Engineer: The target is the molybdopterin synthase sulfur carrier subunit from Nitrososphaerota, possibly one domain of it. Its sequence is: MKVTVKAFATLRNVFNGRAIVELNLPEGASLEDLIKRLEERFGFEIRSPKSGELDPTIKILINGREAIYLDGLKTRLKDGDVIAFIPPVGGG
The binder is a 93-residue helical minibinder, and it starts as: PPPSREELERMALSYVRIFRALYARSVAAEGSDDEEKKREAIEDVVDFVLMMLGAFARYLGKSDPLYQRFARIVQSETSPEVQRLIAAALARQ

Here is the predicted structure of the unmutated complex.
């Protein structure tokens, strides 16, 4: 299945200035699987190197809905989903 | 299940804050001699606005007060250039 990732603001730096990245994932892949693939491919550092836990200040939207109102990292993705990563922008 | 009204109201508050931060970033980028950085900052504003208007249209419809309030804030708080880019992008949908 193919998904589209949009990186906003300073997170563009991780994608070499690209706002949009398309990835192929196995069917039934979760948001966590997507994040691992992004880390492997781009060095996408949204988890603490110390604990391996997701930085809670980054907002993750799946088709405009915050993942925290879905199943969080366990949210299953579908073909054609758009996943946005938004860093803390209010203080930056 | 579809988002509750309460969820959509919390999203609307959060989205206004994010929009304003992204827009302020685009204004700050105007002082840069890096044309690509300036373009990227504007693209972030346009992309975010379209994504949020699309979400509200999907879940509420364009006549809903939350959709119209967000659209009004965006129009009243952005430059004519950014307004034209948003309008053009909406027309392509």
């Amino acid at each position: 299945m193919k998904v589209t990732v949009k990186a906003f603001a300073t997170l563009r730096n991780v994608f070499n200035g690209r706002a949009i990245v398309e990835l192929n994932l196995p069917e039934g892949a979760s948001l966590e699987d997507l994040i691992k693939r992004l880390e492997e491919r781009f060095g996408f550092e949204i988890r603490s190197p110390k604990s391996g836990e997701l930085d809670p200040t980054i907002k993750i939207l799946i088709n405009g809905r915050e993942a925290i109102y879905l199943d969080g990292l366990k949210t299953r993705l579908k073909d054609g989903d758009v996943i946005a990563f938004i860093p803390p922008v209010g203080g930056g | 299940p579809p988002p509750s009204r309460e969820e959509l109201e919390r999203m609307a508050l959060s989205y206004v804050r994010i929009f304003r931060a992204l827009y302020a970033r685009s204004v700050a980028a105007e002082g840069s001699d890096d044309e690509e950085k300036k373009r990227e900052a504007i693209e972030d504003v346009v992309d975010f606005v379209l994504m949020m208007l699309g979400a509200f249209a999907r879940y509420l419809g364009k006549s809903d007060p939350l959709y119209q309030r967000f659209a009004r804030i965006v129009q009243s708080e952005t430059s004519p250039e950014v307004q034209r880019l948003i309008a053009a992008a909406l027309a392509r949908q």
Where does it sit?

Analyst: It lies on a surface built from several parts of the target. Strand residues F8, L61, A84 and I86 offer a greasy patch, R12 and K59 add positive charge, and the loop from N63 to E66 and the tail around V89 form the edges. Two binder helices cover this. In helix 1, E7 pairs with target R65, Y15 hydrogen-bonds to the backbone of target G64, and I18 packs against K59 and I86. In helix 2, E43 and D44 form salt bridges with target R12, while F48 and M51 lie on the greasy patch. The structures, and every gain, loss or neutral effect discussed here, are computational estimates, not measurements.

Engineer: The first variant is E to K at position 40, in helix 2. What does reversing that charge do?

Analyst: It is predicted to be tolerated, with binding about unchanged, so the parent sequence keeps E40. Both side chains pack against target R12. Lysine brings a like charge there, but its long carbon chain probably still offers a surface to pack with. Elsewhere, binder R25 loses its packing on target A9.

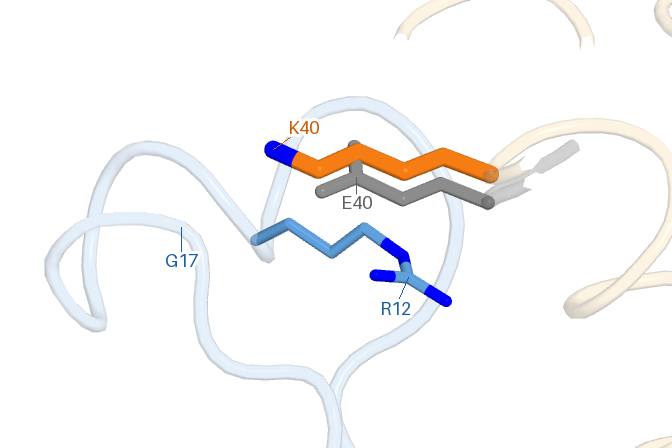
Close-up of E to K at position 40, with the old side chain in gray, the new one in orange, and the target's R12 and G17 in blue. Only one of the repeated predictions is pictured each time, with dashes for its possible hydrogen bonds; the text follows the consensus of the predictions, so the two can differ.

Engineer: Next, three replacements together: P to S at position 1 in the leading loop, L to A at position 13 in helix 1, and A to E at position 88 in helix 4.

Analyst: Predicted binding is stronger, and all three carry forward into the parent sequence. The contacts don't explain why. Residue 1 hydrogen-bonds through its own backbone to target R65 both before and after, and positions 13 and 88 have no steady contact with the target in either version. Since the replacements came together, none can be credited alone.

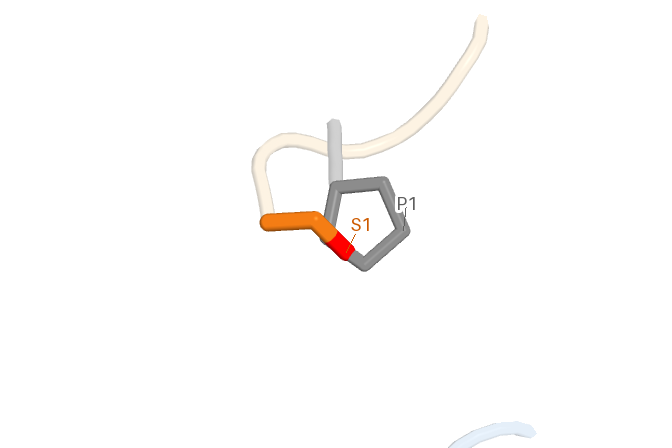
Close-up of P to S at position 1, where no target residue is close enough to be drawn.

Engineer: On that new parent sequence, take K to E at position 37, E to D at position 40 and Y to F at position 59, all in helix 2.

Analyst: The variant comes out level with its parent, so none of the three is kept. D40 still packs on target R12 and keeps the salt bridge E40 has in this parent. K37 only brushes target N13, and E37 loses even that. Y59 hydrogen-bonds to the backbone of target N63 and packs on R65; F59 holds neither contact. Binder R58 now hydrogen-bonds to that same N63 backbone, which may offset part of the loss.

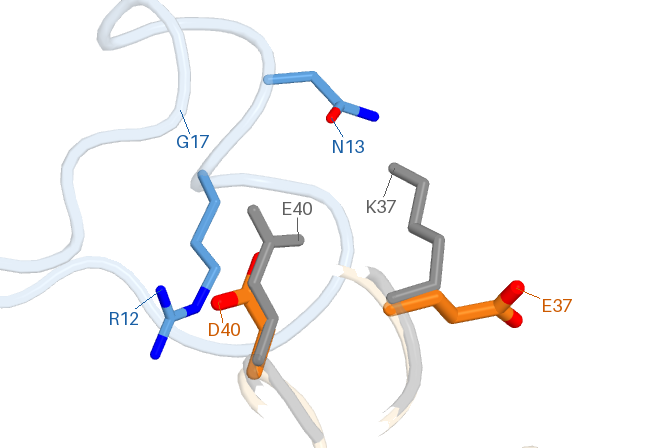
Close-up of E to D at position 40 and K to E at position 37, with the target's R12, N13 and G17.

Engineer: What about Q to L at position 83, in helix 4?

Analyst: No real change is predicted, and Q83 stays. Neither side chain has a steady contact with the target, so a neutral result is unsurprising.

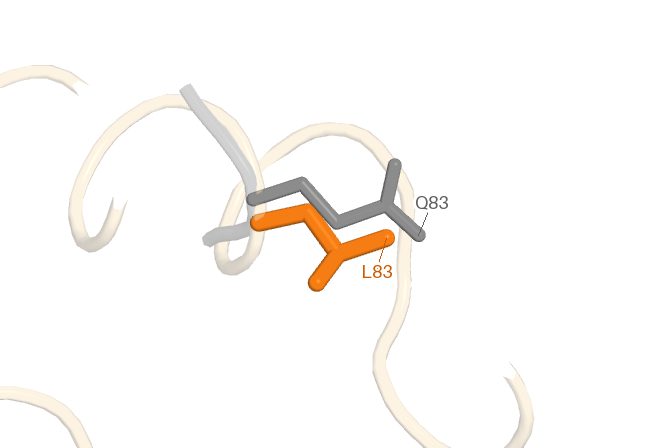
Close-up of Q to L at position 83, where no target residue is close enough to be drawn.

Engineer: Now R to I at position 17 in helix 1, with E to D at position 43 and D to E at position 44 in helix 2.

Analyst: This variant is predicted to bind more weakly, and the parent sequence stands. E43 has a salt bridge with target R12 that D43 lacks, perhaps because aspartate is shorter. E44 keeps its salt bridge with R12, its packing on F8 and its hydrogen bond to the backbone of A9, but gives up a salt bridge with target K6. Binder D47 also loses its packing on F8, while I18 gains packing on V89. Position 17 has no steady contact either way. The blame can't be divided among the three.

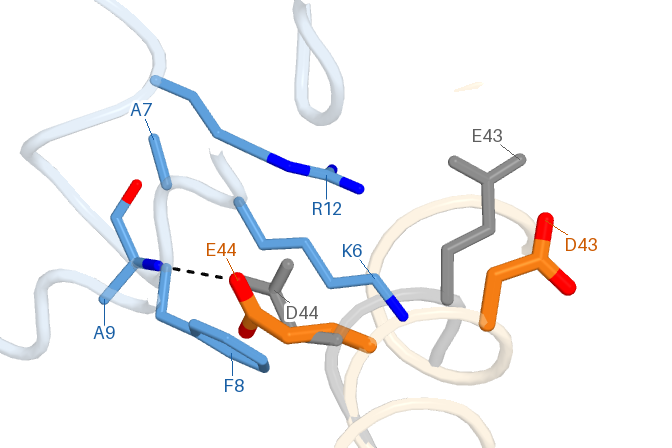
Close-up of D to E at position 44 and E to D at position 43, with the target's K6, A7, F8, A9 and R12.

Engineer: F48 lies on the greasy patch. How does F to L at position 48 fare?

Analyst: It is predicted to be tolerated, with no clear gain, so F48 remains. Phenylalanine packs on target F8 and I86; leucine keeps F8 and loses I86. Both are greasy, which probably explains why the patch accepts either. Nearby, binder M51 takes over the packing on target L61 from M52, and S14 gains a hydrogen bond to target E66.

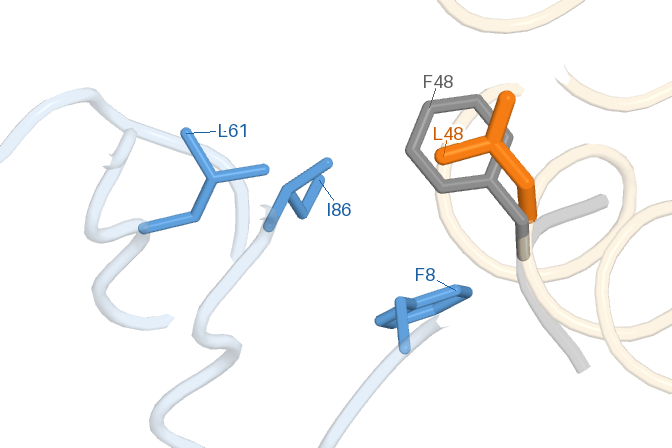
Close-up of F to L at position 48, with the target's F8, L61 and I86.

Engineer: And D to E at position 47, one position earlier in helix 2?

Analyst: Predicted binding is essentially the same, and D47 stays. Either acid forms a salt bridge with target K6 and packs on F8. The shared negative charge is the likely reason the extra length matters little.

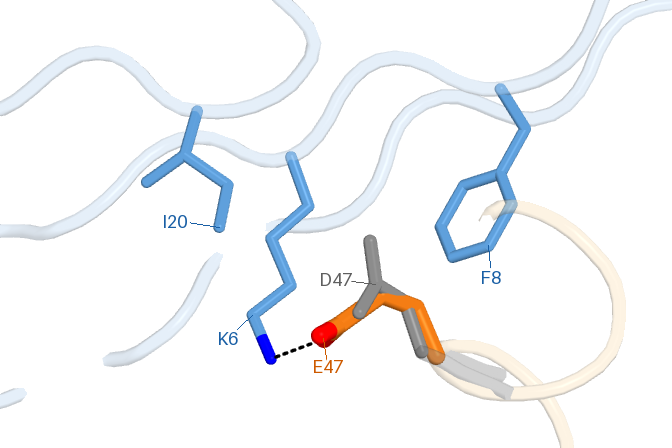
Close-up of D to E at position 47, with the target's K6, F8 and I20.

Engineer: The next variant returns to E to K at position 40, now alongside A to G at position 21 in helix 1 and L to A at position 60 in helix 2.

Analyst: It comes out ahead in the prediction, and all three replacements join the parent sequence. K40 gives up the salt bridge with target R12 but still packs on it and reaches G17. A21 packs on target V89, whereas G21 only grazes V89 and G90. Position 60 has no steady contact before or after. On paper these contacts look no better, so they don't explain the gain. E to K at position 40 was neutral alone in an earlier parent, which doesn't settle its share here.

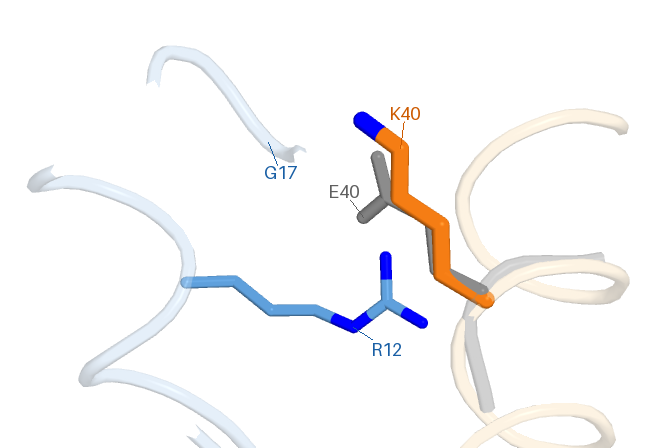
Close-up of E to K at position 40, with the target's R12 and G17.

Engineer: From this parent, what does R to E at position 58 in helix 2 do?

Analyst: The prediction barely moves, and R58 is retained. Arginine packs on target N63, and glutamate makes no steady contact. That packing seems to contribute little.

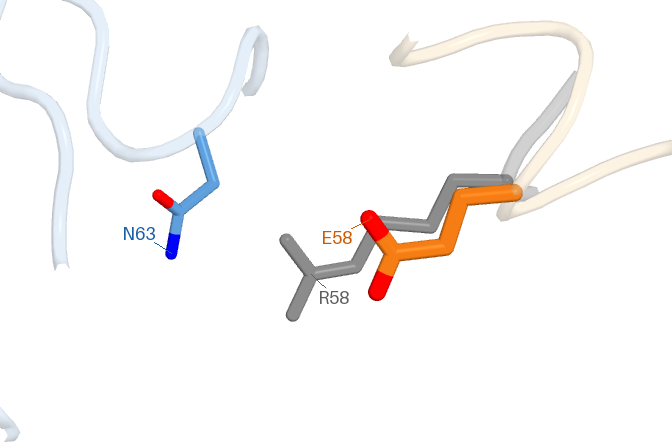
Close-up of R to E at position 58, with the target's N63.

Engineer: Suppose the site gets more greasy side chains: G to M at position 21, D to I at position 44 and D to L at position 47.

Analyst: The combination is predicted to be strongly damaging, and the parent sequence is unchanged. M21 does pack on target V89. I44 still packs on F8, but it loses the salt bridge with R12 and the hydrogen bond to the backbone of A9, as an uncharged, nonpolar side chain must. L47 shifts from F8 to target I20. Binder R25 also loses its packing on A9 and V89, and M52 its packing on L61. This variant alone can't say which replacement does the most harm.

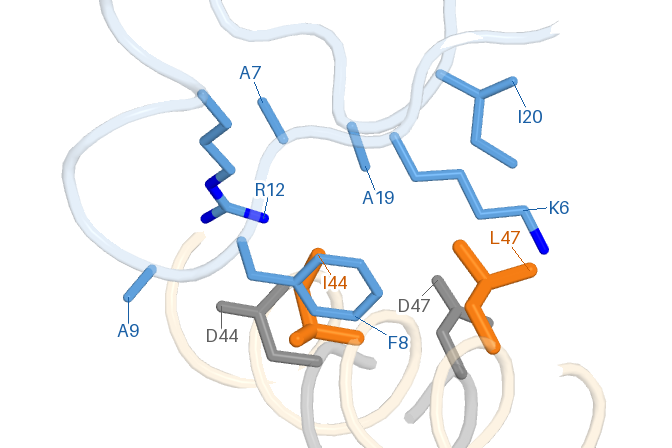
Close-up of D to I at position 44 and D to L at position 47, with the target's K6, A7, F8, A9, R12, A19 and I20.

Engineer: Then take position 44 alone, D to L.

Analyst: By itself, this replacement is predicted to weaken binding severely, so D44 stays. L44 packs on target F8 but has neither the salt bridge with R12 nor the hydrogen bond to the backbone of A9. The likely reason is that a greasy side chain cannot replace a charged one beside an arginine. Binder R25 also lets go of A9 and V89, and K40 of G17, while I18 gains packing on V89.

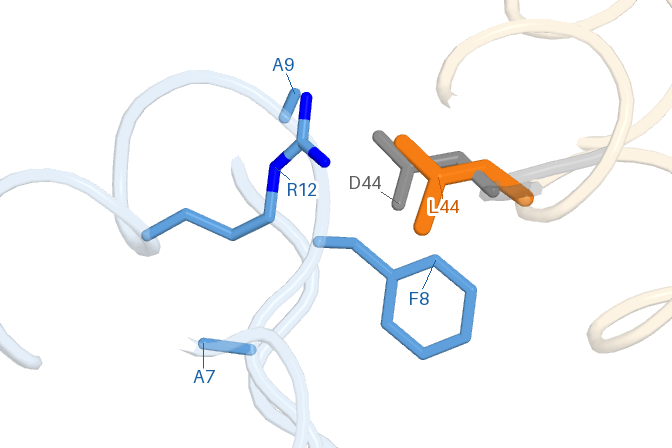
Close-up of D to L at position 44, with the target's A7, F8, A9 and R12.

Engineer: M52 packs on target L61. What follows from M to A at position 52?

Analyst: The replacement is predicted to be advantageous, and A52 enters the parent sequence. The direct contact with L61 disappears, and binder M51 loses its packing on F8. In return, binder Y15 adds packing on target G64 to its hydrogen bond there. The smaller side chain may leave Y15 more room, though the contacts alone don't prove it.

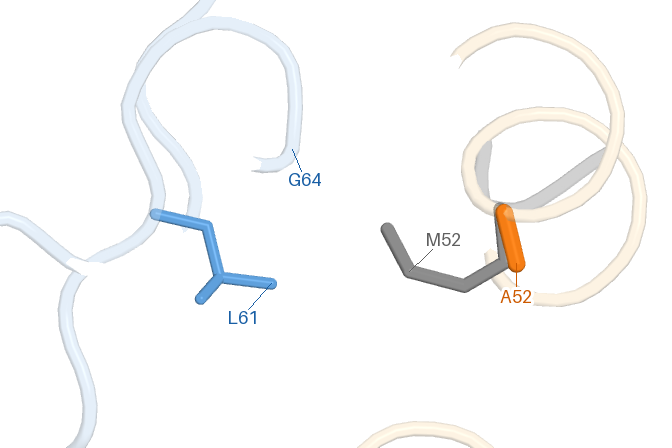
Close-up of M to A at position 52, with the target's L61 and G64.

Engineer: That puts attention on Y15 in helix 1. How does Y to I at position 15 do?

Analyst: It is predicted to destabilize the complex, and Y15 is kept. Tyrosine hydrogen-bonds to the backbone of target G64 and packs on it; isoleucine makes no steady contact. It has no polar group to form that hydrogen bond, which probably accounts for much of the loss. Binder Y59 gains packing on N63, evidently not enough to compensate.

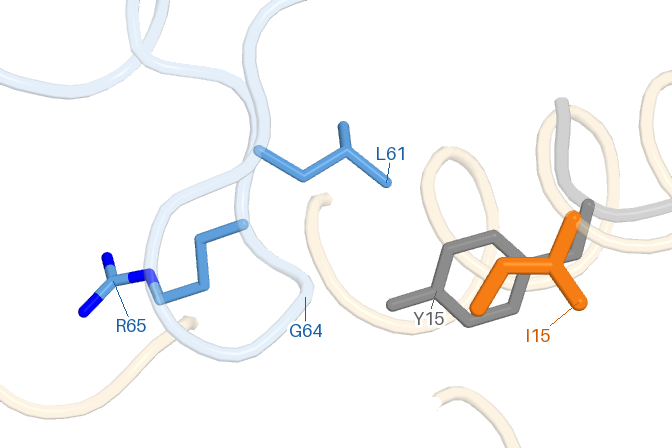
Close-up of Y to I at position 15, with the target's L61, G64 and R65.

Engineer: Does D to E at position 47 behave differently in this newer parent?

Analyst: No, it is again predicted to be neutral, and D47 remains. E47 keeps the packing on target F8 and adds packing and a salt bridge with K6, while binder L22 loses its own packing on F8. The gain and the loss may roughly cancel.

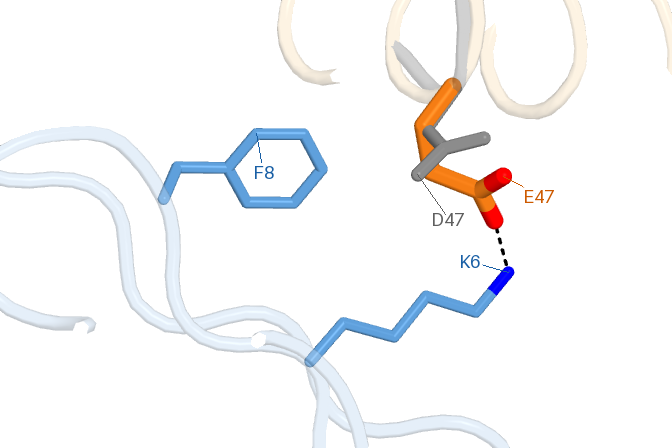
Close-up of D to E at position 47, with the target's K6 and F8.

Engineer: Now P to Y at position 2 and P to Q at position 3 in the leading loop, with D to V at position 44.

Analyst: This variant falls far behind in the prediction, and nothing carries forward. V44 only skims target F8, A9 and R12, without the salt bridge or the hydrogen bond. Binder D47 picks up a salt bridge with R12, and R25 a hydrogen bond to the backbone of P88, yet R25 loses A9 and L22 loses F8. In the loop, Q3 still packs on R65, Y2 loses a marginal contact with it, and S1 loses its backbone hydrogen bond to it. Losing the charge at 44 is a likely contributor, given the result for leucine alone, but the loop changes may add to the harm.

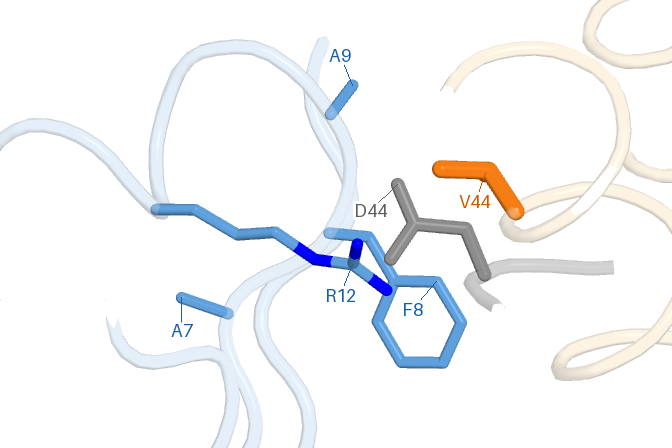
Close-up of D to V at position 44, with the target's A7, F8, A9 and R12.

Engineer: And S to Q at position 1, Y to L at position 15 and Y to F at position 59?

Analyst: Together they are predicted to bind more weakly, so the parent sequence holds. Q1 keeps the backbone hydrogen bond to target R65. L15 loses the hydrogen bond to G64 and merely touches L61 and G64. F59 loses its hydrogen bond to the backbone of N63 but packs on N63 and R65. The loss at 15 fits the isoleucine result, though the shares of the three remain unseparated.

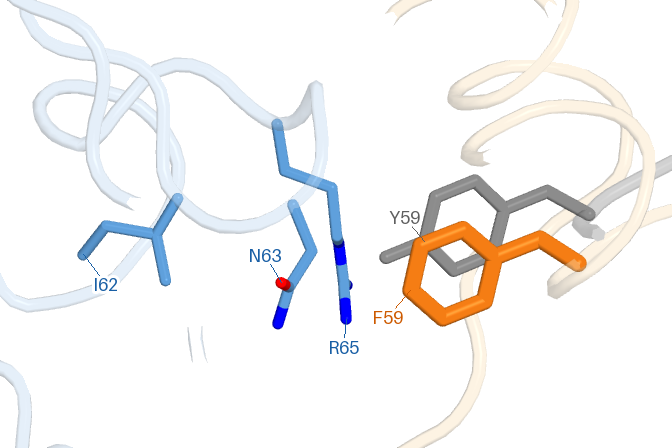
Close-up of Y to F at position 59, with the target's I62, N63 and R65.

Engineer: Which design is the overall best, then?

Analyst: It is the parent sequence that gained M to A at position 52. It also carries P to S at 1, L to A at 13, A to G at 21, E to K at 40, L to A at 60 and A to E at 88. It is predicted to bind far more tightly than the starting design, though whether it binds in reality is unknown. Its sequence is: SPPSREELERMAASYVRIFRGLYARSVAAEGSDDEEKKRKAIEDVVDFVLMALGAFARYAGKSDPLYQRFARIVQSETSPEVQRLIAEALARQ

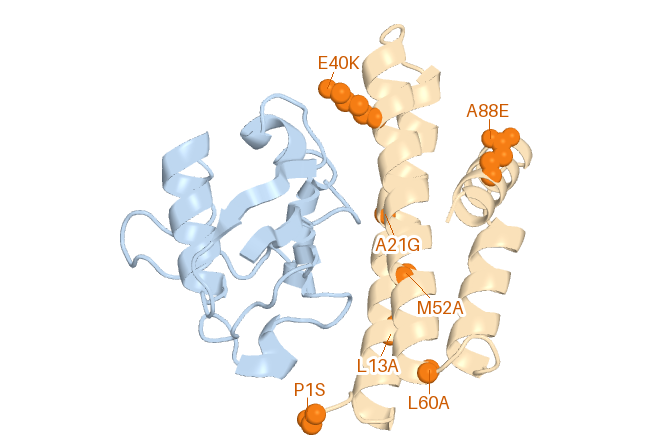
The whole final complex, with the target in pale blue, the binder in pale orange, and the side chains that differ from the start as orange spheres.

Engineer: What does this target want from a binder?

Analyst: The predictions favor a negative side chain at binder position 44, facing target R12 and the backbone of A9. Leucine alone is severely damaging there, and isoleucine and valine appear only in variants that fare just as badly. Glutamate keeps most of the contacts, but its one trial is a losing combination, so aspartate is the safer choice. Keeping E43 also looks prudent, since it pairs with R12, though its replacement was never tested alone.

At position 15, the predictions favor tyrosine, which can both hydrogen-bond to the backbone of target G64 and pack on it. Over target F8, position 48 accepts phenylalanine or leucine, and position 47 accepts either acid. At position 52, small alanine is favored over methionine, so filling more space is not always better. Position 40 tolerates lysine despite nearby R12, and position 58 tolerates a change of charge. Position 59 is unresolved: phenylalanine appears in one neutral combination and one losing one.

The main thing to avoid is trading the polar and charged contacts at 15 and 44 for plain greasy ones. The gains that came with changes at 1, 13, 21, 60 and 88 are best treated as group results, because no variant separates them.